Designing a minibinder for a bacterial HEPN domain-containing protein

Target sequence: MQKIQISERSISRGKVSWEQSQEDLVQAKTKLKTEPQISCLLSVQASINAISSILEANGHFQLPAFSCVEMLDQALQYHTELEEIRSQCYVLDSSLERDVMGNAQQKILSFTTPYARTCHQAGQTVLKSVKNYWKIGPDLSAKT

Starting minibinder sequence: MSLEYIEEVRRILKEEGVPAAMEYAFEYFKKNSKDYKDGLLTEEEIAEVKRQIRERINRLAKKQ

Predicted structure:
Amino acid sequence: MQKIQISERSISRGKVSWEQSQEDLVQAKTKLKTEPQISCLLSVQASINAISSILEANGHFQLPAFSCVEMLDQALQYHTELEEIRSQCYVLDSSLERDVMGNAQQKILSFTTPYARTCHQAGQTVLKSVKNYWKIGPDLSAKT
Amino acid sequence: MSLEYIEEVRRILKEEGVPAAMEYAFEYFKKNSKDYKDGLLTEEEIAEVKRQIRERINRLAKKQ
């Protein structure tokens, strides 16, 4: 098995995803009242990109996500404190399944501003936890 | 990464199978990876991308 080591390039890729996650969450907030379905999706997207930033910093590439919870399970090996956001990942995954499985009419009826605000708050909690990872900084000395 | 990409990978996997989903995921990676477009990835790193794509797609396929 070939190993991908932590490098300045892997950390740089993670920072891009981390910056994108912050932008996505700002956009989610601006759409809460007018486009609650899009706001929820942006909150999920922000959270996936935030968790992915930790994986990417540690040598993973930005690849298809299955769910926030699955991304969390992988990221725990690099930042165990992420366990604190598991309930938020469940909330976000619920909204992802609702969007994927629903038709246009079901989506309109299911995605309200209060619901979108709940997703946005979950996203805020996710990004706060990932921010703590980036404050510490990736460990380049973890090469093998 | 966008949710549209995630949804499209899942759709292709369901409708066309693992090889098609892997091909789609790698084409998306090529179009959206700055490091790839700038020629900064080695052949070993590109092989690792393909391995990671296969692993994720296979894991997703088991859940369907």

The target site combines a loop running from F61 to S67 with neighboring helices, which present nonpolar residues such as L41, V44 and L96 and charged ones such as R9, R13, E70 and E97. The binder has 64 residues. Each round makes substitutions in the parent sequence, the best binder so far, and is compared with it. All structures and binding effects here come from calculation rather than experiment.

1. Problem: What do V9L, K30F and R56F do to the starting binder? Solution: They are predicted to destabilize the complex and are dropped. Binder R56 originally lies against target L63, P64 and F66 and hydrogen-bonds to the P64 backbone, a bond phenylalanine's side chain cannot make. Binder V9 only grazes the target, and K30 has no steady contact. The variant cannot be placed reliably, so the cause remains uncertain.

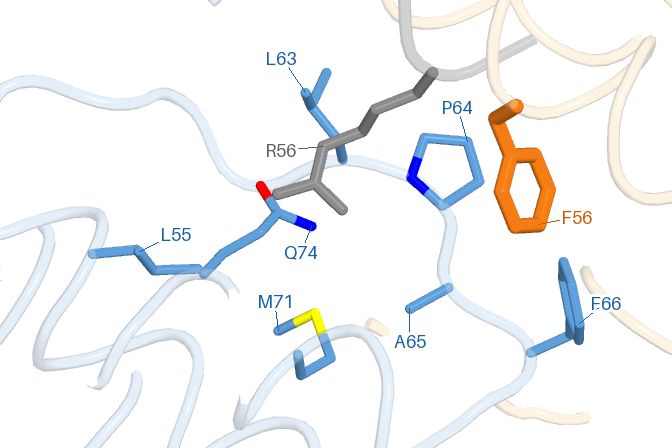
R56F near target L63, P64 and F66, with the old side chain gray, the new one orange and target residues blue. Throughout, dashed lines are the polar contacts of just the one model drawn; some don't hold up in repeat predictions, and the text doesn't count them.

2. Problem: How does E45Q fare? Solution: Predicted stability is essentially unchanged, and the parent sequence stays. Removing the charge trades a salt bridge with target R9 for contact with target F61. Either the bridge matters little or the new packing offsets it.

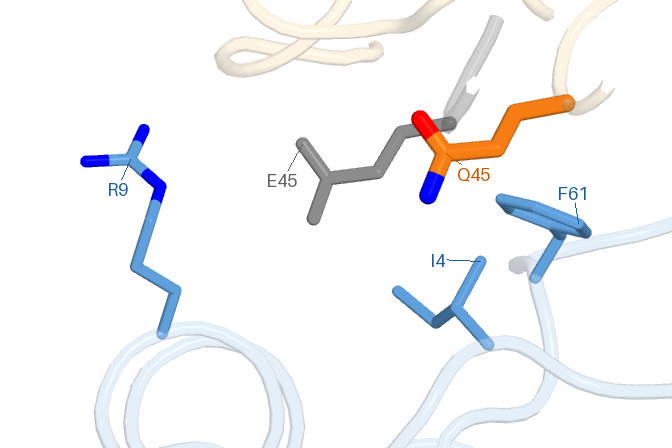
E45Q with target I4, R9 and F61.

3. Problem: What follows from L3V with D35E? Solution: The pair gives a predicted gain and is carried forward. Binder V3 gives up leucine's contact with target L96 but keeps target L41, V44 and the backbone hydrogen bond to Q45. Binder M1 and I6 now reach target I48, perhaps because valine lets the helix sit closer. Binder E35 bridges to target R9 as well as R13. Neither substitution can be credited alone.

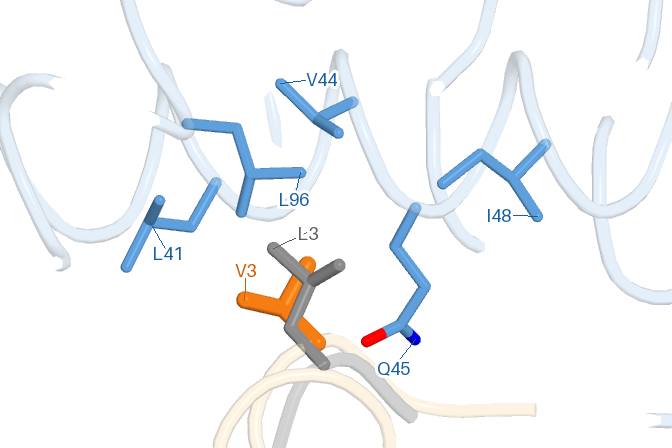
L3V among target L41, V44, Q45, I48 and L96.

4. Problem: What is the effect of R56L? Solution: It brings a predicted loss and is discarded. In this parent sequence, arginine hydrogen-bonds to target Q74 and the P64 backbone. Leucine's side chain can do neither, which plausibly explains why no dependable binding arrangement emerges.

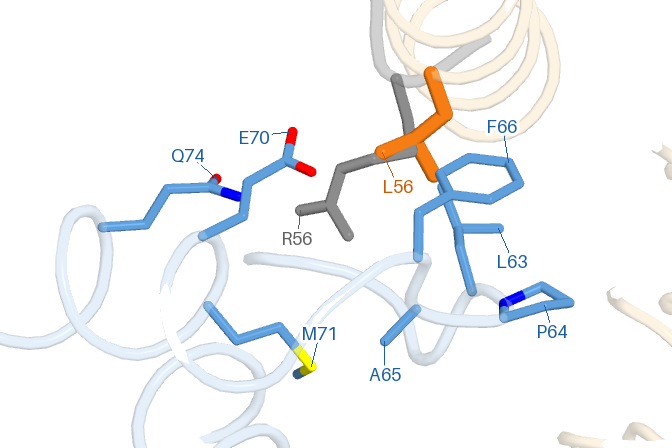
R56L near target P64, F66 and Q74.

5. Problem: How do E7L, K34E and I57L affect the complex? Solution: They are predicted to stabilize it, and all join the parent sequence. Binder E7 sits near the like charge of target D99, whereas leucine removes that charge and nestles against target L41, L96 and D99. Binder E34 meets target R13, where lysine had no steady partner, and position 57 shifts from target P64 to F66. Less repulsion and better nonpolar packing probably help, though the contributions are not separated.

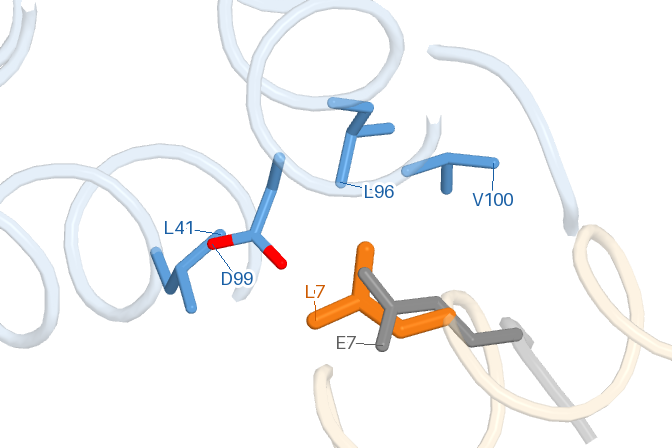
E7L beside target L41, L96, D99 and V100.

6. Problem: What does Y28N do? Solution: It leaves predicted stability about the same and is not adopted. Tyrosine only brushes target P64, and asparagine finds no lasting contact, so the ring seems to contribute little here.

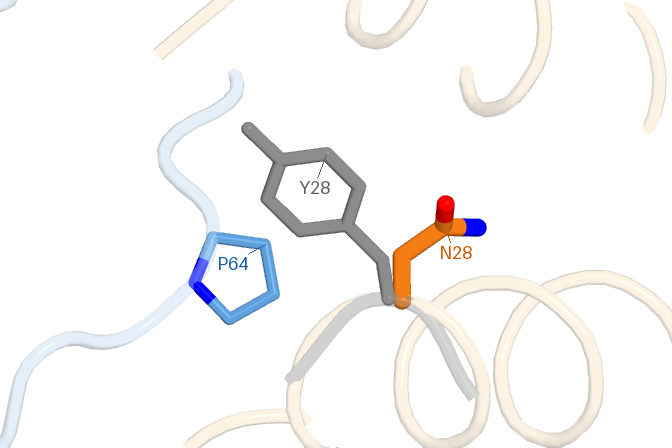
Y28N near target P64.

7. Problem: What happens with E35D, a return to the starting residue? Solution: The result is a predicted gain, and aspartate is kept. In the current parent sequence, glutamate touches target I4 and bridges only to R13. The shorter aspartate pairs with both target R9 and R13, suggesting a better-placed charge. This hints that L3V drove round 3, although the surrounding sequence has since changed.

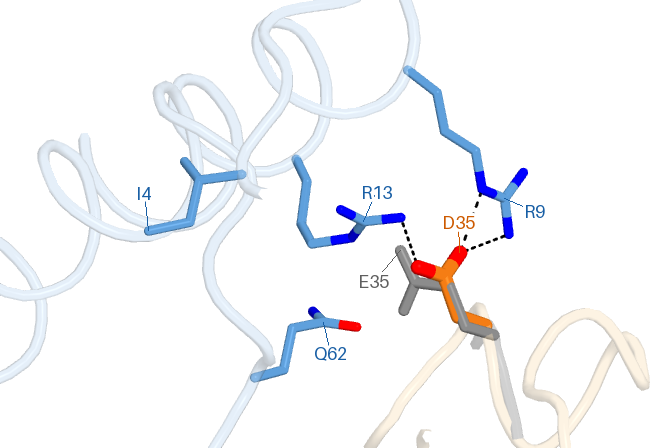
E35D with target I4, R9 and R13.

8. Problem: What comes of L60I? Solution: It is predicted to destabilize the complex greatly and is rejected. Both side chains touch target F66, while binder F29 loses target P64 and binder I53 gains target L63. These small shifts do not explain so large an effect.

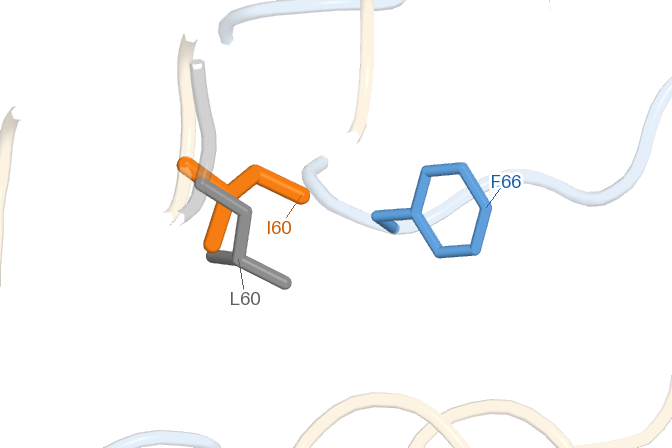
L60I beside target F66.

9. Problem: How does the binder respond to V9A and K14R? Solution: Together they are predicted to stabilize the complex, and both are retained. Alanine preserves valine's contact with target F66 using less bulk. Lysine merely skims target V100, whereas arginine forms a salt bridge with target E97 and rests against M101. The added bridge is a plausible cause, but it is not tested alone.

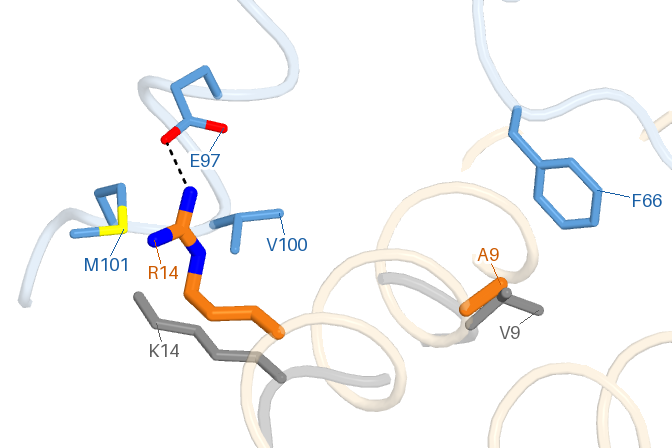
K14R and V9A with target F66, E97, V100 and M101.

10. Problem: What do R10D and F29R produce? Solution: A large predicted loss follows, so the parent sequence stands. Binder R10 hydrogen-bonds to the target F66 backbone, touches L96 and bridges to E97; aspartate would bring a like charge toward that glutamate. Binder F29 covers target Q62, L63 and P64, a largely nonpolar surface unlikely to favor arginine. Either could be responsible, and the variant's position on the target is unresolved.

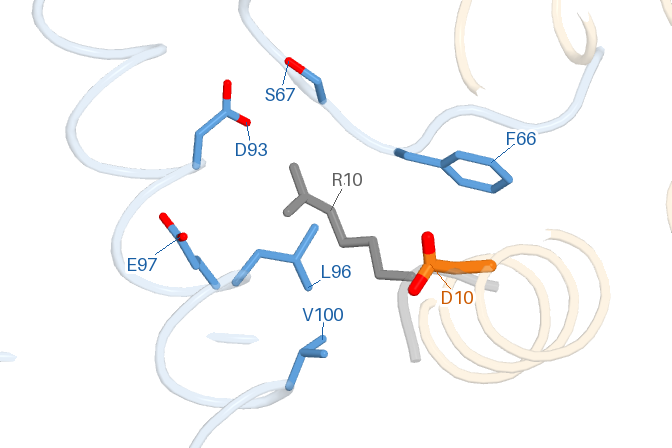
R10D near target F66, L96 and E97.

11. Problem: What is the outcome of I53R? Solution: It is predicted to destabilize the complex severely and is set aside. Isoleucine fits against target L63, P64 and F66, but arginine retains only P64. The likely cost is placing a charge in a nonpolar patch, and a new bridge from binder R56 to target E70 does not make up for it.

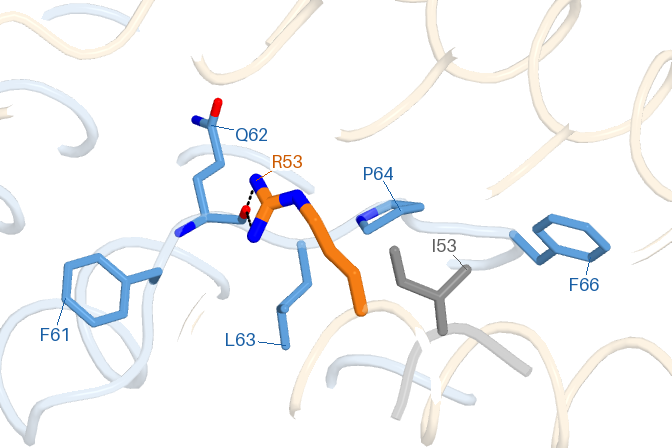
I53R against target L63, P64 and F66.

12. Problem: How do R10V, L41K and Q52N fare together? Solution: The predicted loss is large, and none is kept. Binder V10 touches target V100 but forfeits arginine's bonds to target E97 and the F66 backbone. Binder K41 loses leucine's contact with target F61. The shorter N52 still meets target L63 but no longer hydrogen-bonds to target Q2. Each sacrifices something, so blame cannot be assigned to one.

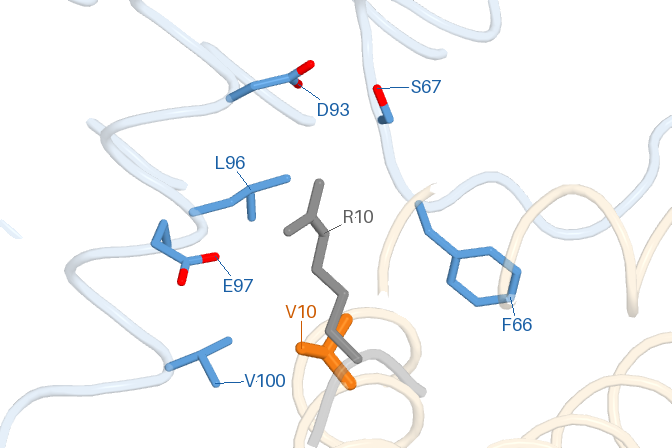
R10V near target F66, L96, E97 and V100.

13. Problem: What does R56Y do? Solution: It gives a large predicted loss, and arginine stays. Tyrosine touches target A65, F66 and E70 and hydrogen-bonds to the F66 and S67 backbone, but abandons arginine's bonds to Q74 and the P64 backbone. Read alongside the leucine and phenylalanine variants, this suggests that arginine's particular reach and bonding geometry matter more than simply making contacts.

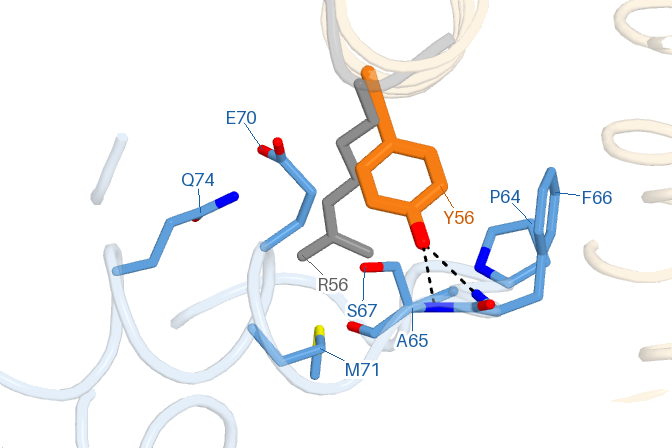
R56Y among target P64, F66, S67, E70 and Q74.

14. Problem: What effect does Y5V have? Solution: It is predicted to stabilize the complex and enters the parent sequence. Neither residue contacts the target consistently, and elsewhere binder F29 loses target P64 and binder L60 loses target F66. The contacts offer no explanation for the gain.

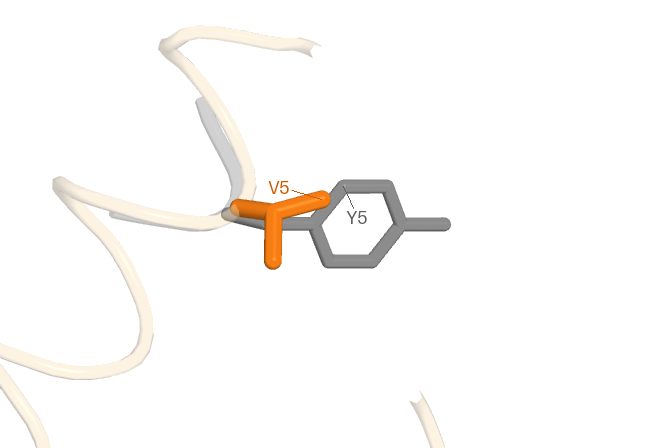
Y5V, with no target residue close enough to be drawn.

15. Problem: What results from R11A with L60F? Solution: The pair is predicted to destabilize the complex and is not retained. Alanine removes a glancing contact with target V100. Phenylalanine reaches target F66, S67 and E70, where leucine only grazed F66. However, binder I6 loses target L96, and binder L7 loses target L41 and D99. The first helix may be displaced, though either substitution could cause that.

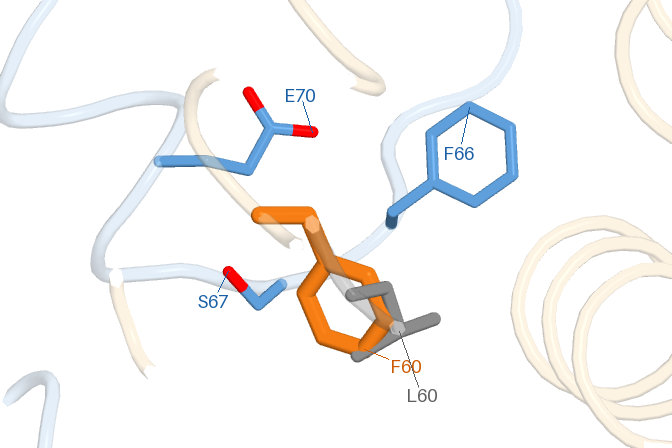
L60F beside target F66, S67 and E70.

16. Problem: How does V3P fare? Solution: It causes a large predicted loss and is dropped. Proline touches target L41, L42 and Q45, but loses V44 and the backbone hydrogen bond to Q45 that both leucine and valine make. Its lack of a backbone NH is the likely reason. Binder I6 also loses target I48, and binder R14 loses its bridge to target E97.

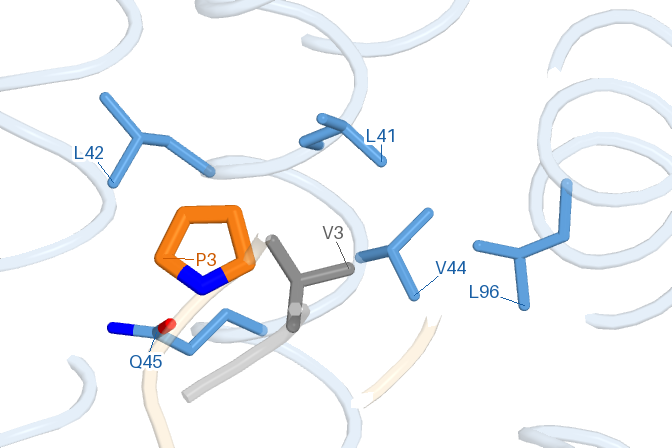
V3P among target L41, L42, V44 and Q45.

The best design overall comes from round 14. It carries L3V, Y5V, E7L, V9A, K14R, K34E and I57L, and shows a large predicted gain over the start, with a confidently modelled interface.

Final sequence: MSVEVILEARRILREEGVPAAMEYAFEYFKKNSEDYKDGLLTEEEIAEVKRQIRERLNRLAKKQ

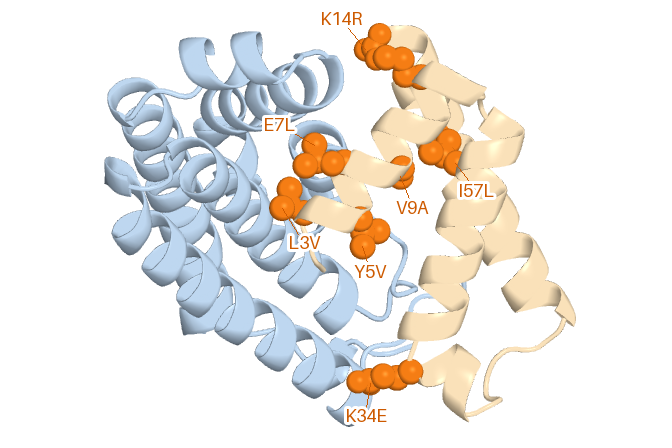
The whole final complex, with the target pale blue, the binder pale orange and side chains that differ from the start as orange spheres.

The predictions favor nonpolar cover for the target loop from F61 to F66, supplied by binder A9, F29, L41, V49, I53 and L57, with arginine at binder position 56 bonding to target Q74 and the P64 backbone. Along the binder's first helix, they favor V3, with its backbone NH available to target Q45, and nonpolar I6 and L7 against the patch formed by target L41, I48 and L96. Charges are best matched: binder R10 and R14 face target E97, while binder E34, D35 and D38 face the R9 and R13 patch. Support for positions 7, 9, 10, 14, 29, 34, 41 and 57 comes only from combined substitutions, and binder I6, D38 and V49 are never varied.

The predictions disfavor replacing binder R56, putting arginine at 53, proline at 3 or isoleucine at 60, and probably placing acidic side chains near target E97 or D99. Binder positions 28 and 45 appear more tolerant, while valine is favored over tyrosine at position 5 for reasons the contacts do not reveal.